User: My target is a Streptomyces DNA primase/polymerase bifunctional N-terminal domain-containing protein: MSIWAPAGSGTRGAGDGRGTSGGGRDAGGRGPGGPGRRPGREPRAGEPTGPGIQWLASAGTYPRALLALWEADPEAPAALPCGSVFDVVSVVSVFGRQMLDQLWAEGPGSGPVACHRGRTLVFAAPGTAARLPALLGWEEWGQSVPPLLCHGPGDAITVPPVSPADAGTPGSRWLLAPDARHPWLPGPEVLLWACVRAARAAASPEARGSIFLHADQGANVYDVSRRR

My starting nanobody is: EVQLVESGGGVVQPGRSLRLSCAASGFTFSSYSMHWVRQAPGKGLEWIGNIARDGLVFYNPSLKSLVTISRDDSTNTLYLQMNSLRAEDTAIYYCARRRKRPVSTSIEGLFEYWGKGTLVTVSS

Co-folded model of the target and the binder:
């Protein structure tokens, strides 16, 4: 059974097929929250779901023990090894938000994303940490990308708790929490593209003027600075 | 009313090539990244790739040698060229446009608009 199957007839092509806007449906109604789900606790913004927690645990050496630990203490942080189930690319959050804007607006999207103490942690396909720095070294805009911390085999990262106690848990939270057993993860080429485009966008005259005046002042077309 | 209409599917012999088209309307096509996704019988959705508005293309690494994505902004048309087709390429092929902001880490949560799909059957 495809998760994309319409929940009812006519969702997408609108069940009518009458040359109208077609896709509204099939896109709607088949997302997360599959059958049999018990929402005694609906996921909060930034909380992993049951399948997402299983995915995170699968990165650990002893997934069942980690699942048991989180059942007993959902607010516990955990260190997860990188390199097998995922790699992680960490960048200062000002730039990380620009990368996410590119990924979400024009790119293929992102997988899970967390933030921790002013850094954005982008979960990536295994192998990304080994390749991305070298790929950036070949790019014209590569030196405009802030230093990345690329975590792969032999590295571990601390993930935010699977159930934060409150919204006041500062400095460590999910921006897009895992909610699938096998989330899609961007690879090195996708993240390279996002880094380069974020760097280019930050350097444009419109963006530089907007940065100086605050992002919501996008009507500024004056070129305050043409330096590189 | 965003509308995406795929065409070009059908029955094709293994080893042959096929080009799919997606006619877009109801939005400024040149301002959006466009995507191809497929679903084989009994399987989940599989992302094939996308082409950004500046023409840069990203592919699913497992499919990269088999597919080419292109766009023609003057005709509001997205293309998928598939080569050396095999039985496992039998699927419904969809074109899709991203949500501005994802609601899920799964493929279906990344896209707001989908076409009806076009069936490709690879059989001898």
């Amino acid at each position: 059974m495809s998760i994309w199957a319409p929940a009812g007839s006519g969702t997408r092509g609108a069940g009518d097929g009458r040359g109208t806007s077609g896709g509204g449906r099939d896109a709607g109604g088949r997302g997360p929250g599959g059958p049999g789900r018990r929402p005694g606790r609906e996921p909060r913004a930034g909380e992993p779901t049951g399948p997402g927690i299983q995915w995170l645990a699968s990165a650990g050496t002893y997934p069942r023990a980690l699942l048991a630990l989180w059942e007993a203490d959902p607010e516990a942080p955990a260190a997860l090894p990188c390199g097998s189930v995922f790699d992680v690319v960490s960048v200062v959050s000002v730039f990380g938000r620009q990368m996410l804007d590119q990924l979400w607006a024009e790119g293929p999207g992102s997988g899970p994303v967390a933030c921790h103490r002013g850094r954005t942690l982008v979960f990536a396909a295994p192998g990304t940490a080994a390749r991305l720095p070298a790929l950036l070294g070949w790019e014209e805009w590569g030196q405009s990308v802030p230093p990345l911390l690329c975590h792969g085999p032999g590295d571990a990262i601390t993930v935010p708790p699977v159930s934060p106690a409150d919204a006041g848990t500062p400095g460590s939270r999910w921006l897009l929490a895992p909610d699938a057993r096998h989330p899609w993860l961007p690879g090195p080429e996708v993240l390279l593209w996002a880094c380069v485009r974020a760097a280019r966008a930050a350097a444009s005259p419109e963006a530089r003027g907007s940065i100086f005046l605050h992002a919501d002042q996008g009507a500024n077309v004056y070129d305050v600075s043409r330096r590189r | 009313e965003v509308q995406l209409v795929e065409s070009g599917g059908g029955v094709v012999q293994p080893g042959r090539s096929l080009r799919l088209s997606c006619a877009a309307s109801g939005f400024t096509f040149s301002s959006y990244s466009m995507h191809w996704v497929r679903q084989a019988p009994g399987k989940g959705l599989e992302w094939i790739g996308n082409i950004a508005r500046d023409g840069l293309v990203f592919y699913n690494p497992s499919l990269k040698s088999l597919v080419t994505i292109s766009r023609d902004d003057s005709t509001n048309t997205l293309y998928l060229q598939m080569n050396s087709l095999r039985a496992e390429d039998t699927a419904i092929y969809y074109c899709a446009r991203r949500r501005k902001r994802p609601v899920s880490t799964s493929i279906e949560g990344l896209f707001e608009y989908w076409g009806k799909g076009t069936l490709v059957t690879v059989s001898s």

Where is the site?

Advisor: It spans target residues W104 to P112, L176 to W184, and a helix bearing E189, V190 and W193. All structures and binding outcomes here are computed predictions, not measurements. Numbering is sequential along each chain.

User: Binder K100, in CDR3, grazes target W104. Where does K100R land relative to the start?

Advisor: On par, as predicted. The pose shifts and arginine finds no lasting contact, suggesting this side chain contributes little. The start remains the baseline.

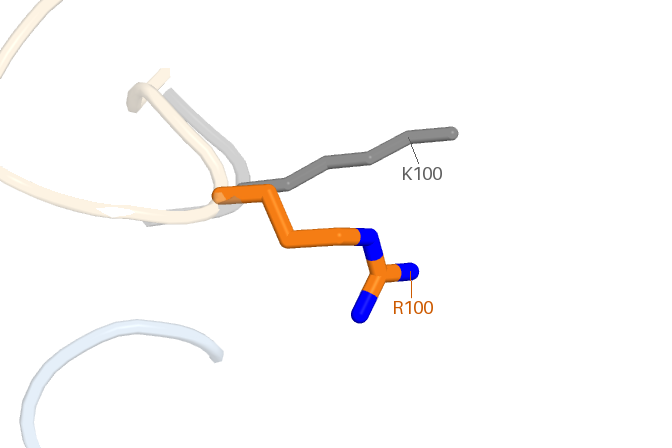
K100R, with the old side chain gray and the new orange; target residues, blue in close-ups, are too distant to appear. Here and below, any dashes link polar atoms that lie close in one sampled model; the text goes by what most predictions agree on, which may be fewer bonds.

User: Binder F58, in CDR2, rests against target P108, E189, V190 and W193. Binder R98, in CDR3, touches target W104 and hydrogen-bonds to its backbone and that of G107. What's the effect of F58D+R98I?

Advisor: Negative for predicted binding, with no reliable pose. Losing either the ring or the hydrogen bonds could be responsible.

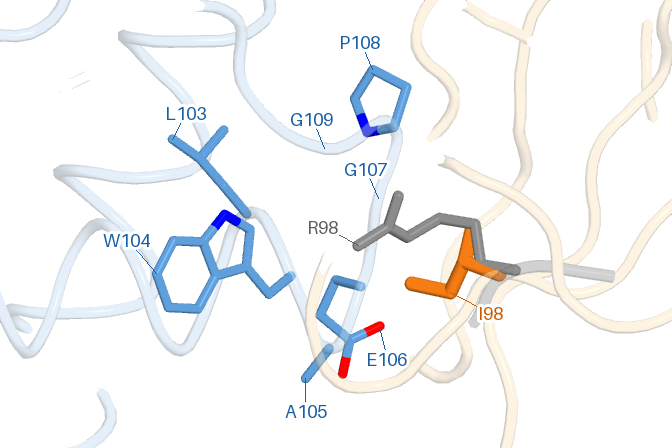
R98I beside target residues L103 through G109.

User: In CDR3, R101 touches target W104 near the like-charged target R97. Binder T105 meets target P112 and L176 and hydrogen-bonds to D179. Would R101D+T105M bind any differently?

Advisor: Yes, far more weakly, by prediction. No dependable pose emerges. Methionine lacks threonine's hydroxyl, a plausible cost, but neither mutation is tested alone.

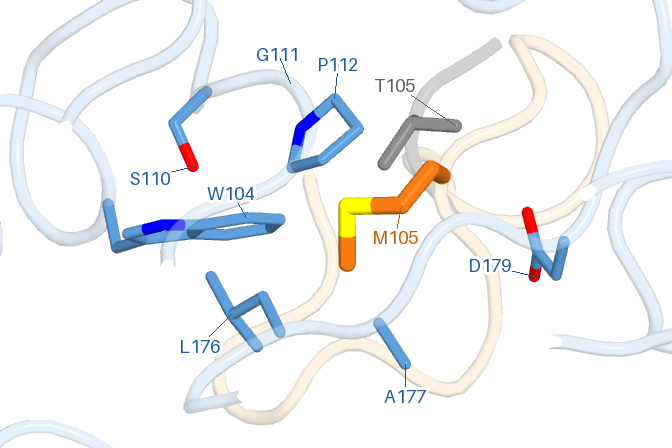
T105M among target P112, L176 and D179.

User: Consider G109R+L110M in CDR3. Binder G109 has no stable contact, and L110 brushes target P108 and S110. Does this raise, lower or preserve binding?

Advisor: It raises predicted binding and becomes the baseline. In a shifted pose, R109 forms a salt bridge with target D179, and M110 lies against target W184. Binder R98 also gains target G109, and T105 gains target G111. Charge pairing and nonpolar packing may both help.

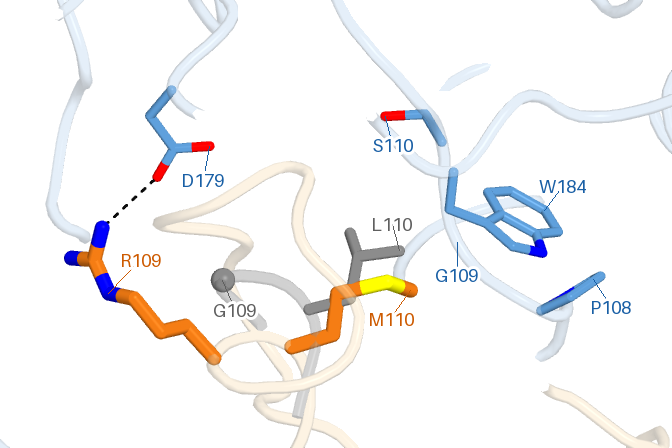
G109R+L110M with target P108, S110, D179 and W184.

User: Binder F58 spans target P108, E189, V190 and W193. Would you keep F58Y or drop it?

Advisor: Drop it; modelled binding suffers. The pose moves, and tyrosine retains only W193. Its hydroxyl may fit poorly on this largely nonpolar patch.

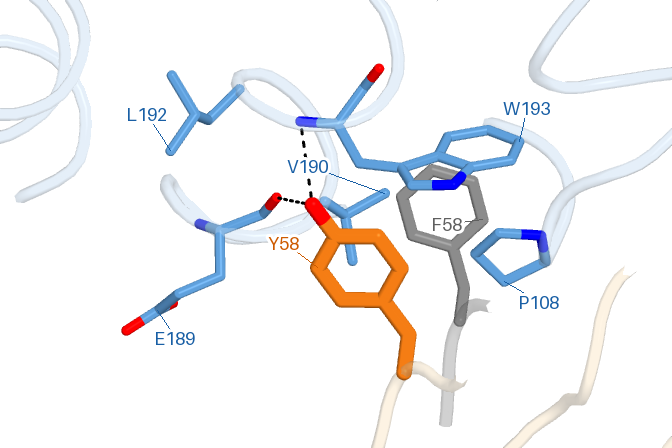
F58Y with target P108, E189, V190 and W193.

User: Binder S104 and T105 hydrogen-bond to target D179. T105 also touches target G111, P112, L176 and P183 and bonds backbone to backbone with W184. Where does S104K+T105Y land?

Advisor: Far below the baseline in the predictions, without a trustworthy pose. Two bulky replacements probably disrupt the hydrogen bonding around D179, though their effects can't be separated.

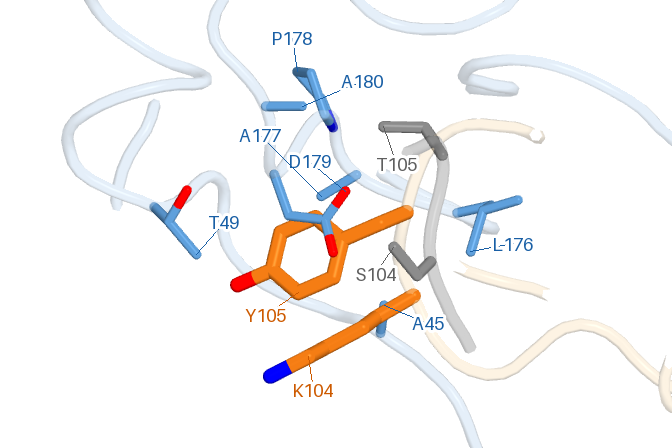
S104K+T105Y laid onto the earlier pose, near target L176, P178 and D179.

User: Binder A52, in CDR2, just reaches target E106. What's the effect of A52L?

Advisor: Strongly positive for predicted binding, so this candidate is the new baseline. Leucine settles against target G107 and W193 as the pose adjusts. The added hydrophobic contact seemingly outweighs a lost salt bridge between binder D54 and target R197.

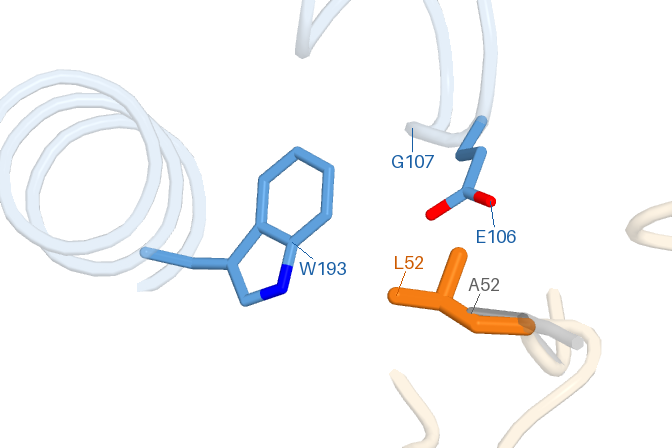
A52L with target E106, G107 and W193.

User: Binder N50, also in CDR2, sits against target P108. Would N50W change binding?

Advisor: Yes, it is expected to weaken it. Tryptophan still meets P108, but binder F58 loses that contact and L56 loses target W193. The large ring may displace its neighbours.

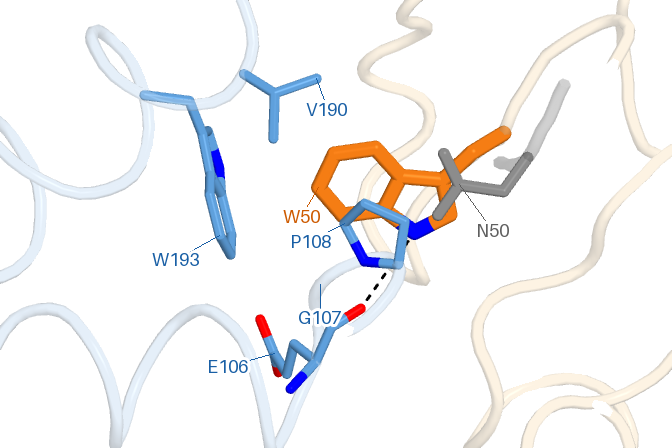
N50W with target P108, V190 and W193.

User: Consider F58A+P102L. Binder F58 covers target P108 and the helix, while P102, in CDR3, touches target W104. Does binding rise, fall or hold?

Advisor: It is predicted to fall. A58 only skims the helix, and L102 meets target G109. The shifted binder gains some contacts, including the D54 salt bridge, but L52 loses target G107 and R98 loses target G109. The missing ring is a plausible cause, though P102L may contribute.

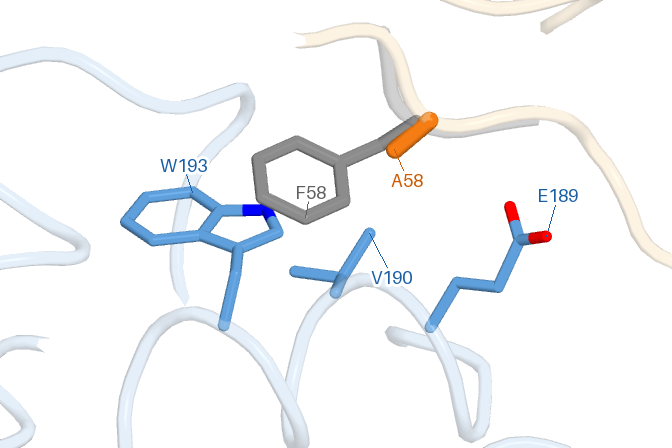
F58A with target E189, V190 and W193.

User: Binder M110 leans on target W184. Keep M110E or drop it?

Advisor: Drop it; computed binding suffers badly. Glutamate holds no lasting contact, and binder T105 loses target G111 and its backbone bond to W184. A charge here probably unsettles the loop's packing.

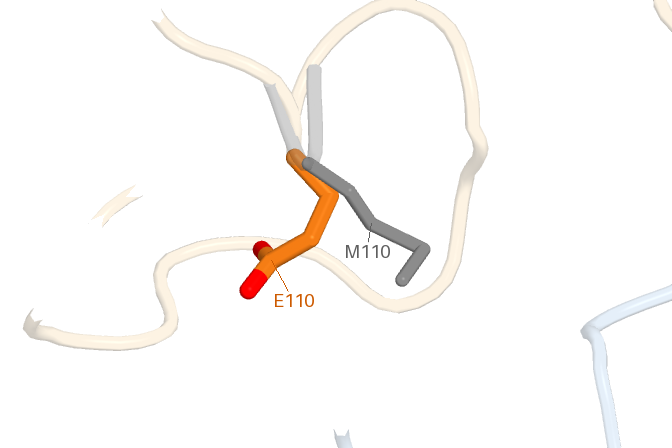
M110E, with no target residue near enough to draw.

User: Back at binder F58, on target P108, E189, V190 and W193, where does F58I land?

Advisor: Below the baseline in predicted binding. Isoleucine keeps all but E189, while binder L52 loses target G107. Hydrophobicity alone seems insufficient; taken with tyrosine's result, this suggests a preference for an unsubstituted aromatic ring.

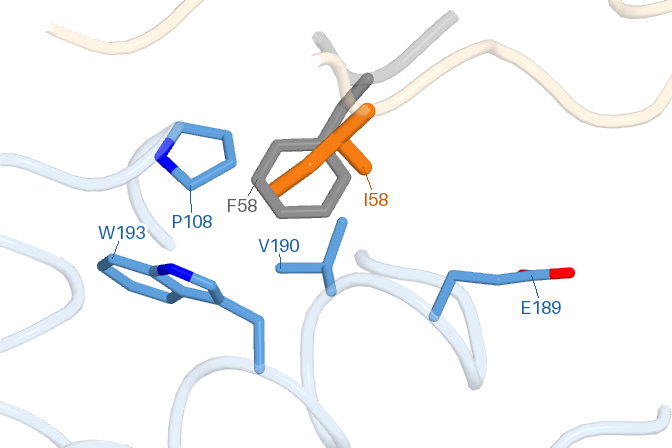
F58I with target P108, E189, V190 and W193.

User: Binder R99, in CDR3, has no consistent target partner. What's the effect of R99H?

Advisor: Positive, by prediction, and it joins the baseline. Histidine has no steady partner either, so local contacts don't explain the gain. The pose shifts and binder framework residues P41 and I92 reach target W4, so the effect may be indirect.

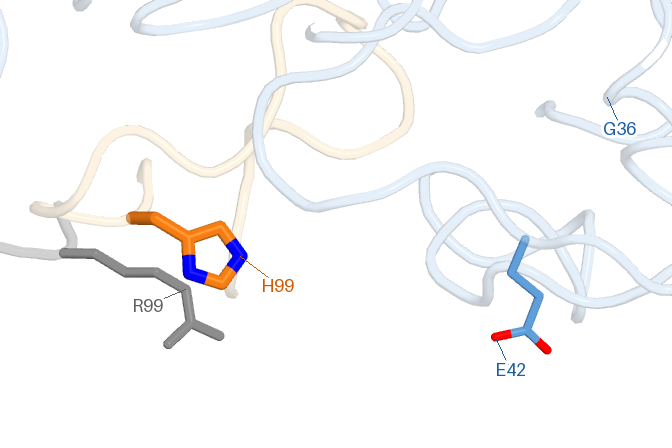
R99H with target G36 and E42.

User: With binder M110 against target W184, would M110Q bind any differently?

Advisor: Yes, more weakly in the model. Glutamine contacts target W104 instead, and binder T105 picks up target P178. Both polar replacements lose the packing against W184, suggesting that it favors a nonpolar partner.

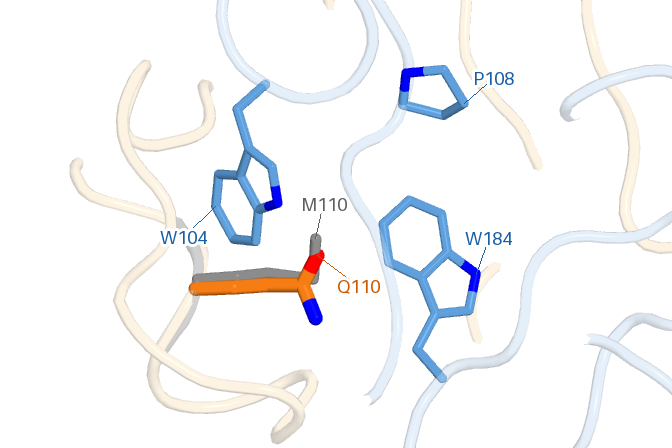
M110Q with target W104, P108 and W184.

User: Consider S106Y in CDR3, where serine's backbone hydrogen-bonds to target D179. Does it raise, lower or preserve binding?

Advisor: It sharply lowers predicted binding. Tyrosine lies against target R30 and A180 without that bond, and the altered pose puts binder R109 near R30. Lost hydrogen bonding and charge repulsion could both hurt.

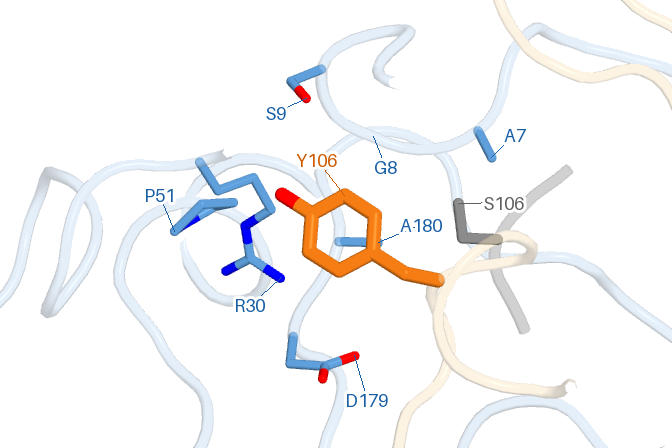
S106Y with target R30, D179 and A180.

User: Binder E108, in CDR3, lightly brushes target T11. Would you keep E108G?

Advisor: Either way; predicted binding hardly shifts, so the baseline stands. The pose moves and glycine merely grazes target R25, suggesting a peripheral position.

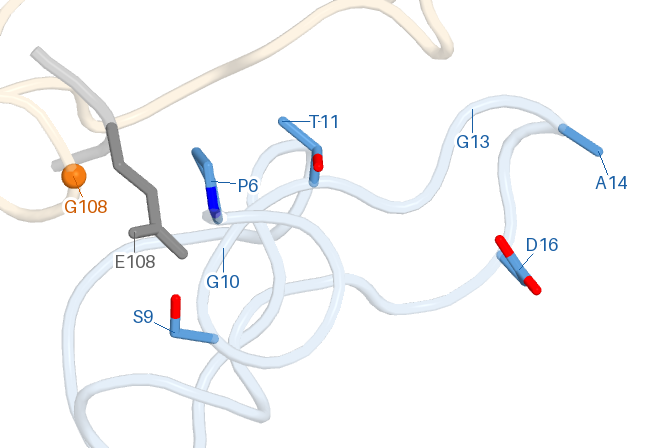
E108G with target P6, T11 and D16.

User: Which candidate is best overall, and what does this target want?

Advisor: A52L+R99H+G109R+L110M, predicted to bind far better than the start, with a confidently modelled interface: EVQLVESGGGVVQPGRSLRLSCAASGFTFSSYSMHWVRQAPGKGLEWIGNILRDGLVFYNPSLKSLVTISRDDSTNTLYLQMNSLRAEDTAIYYCARRHKRPVSTSIERMFEYWGKGTLVTVSS

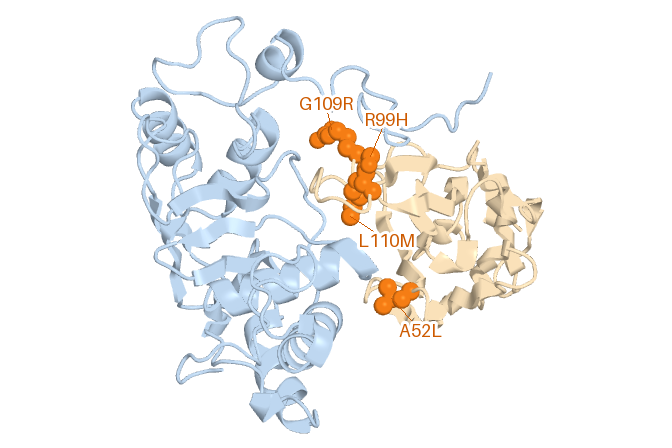
The final complex, with the target pale blue, the binder pale orange and mutated side chains as orange spheres.

In CDR2, the predictions favor nonpolar cover for target W193, from leucine at 52 and phenylalanine at 58. In CDR3, they favor small polar S104, T105 and S106 around target D179, with R109 pairing with its charge and M110 against target W184. Binder R98 hydrogen-bonds to the target backbone at W104, G107 and P108. Support for 98, 104, 105 and 109 comes only from contacts and paired mutations, and histidine at 99 is favored for unclear reasons.

The predictions argue against bulky residues at binder positions 50 and 104 to 106, polar or acidic ones at 110, and replacing F58. Positions 100 and 108 appear more forgiving.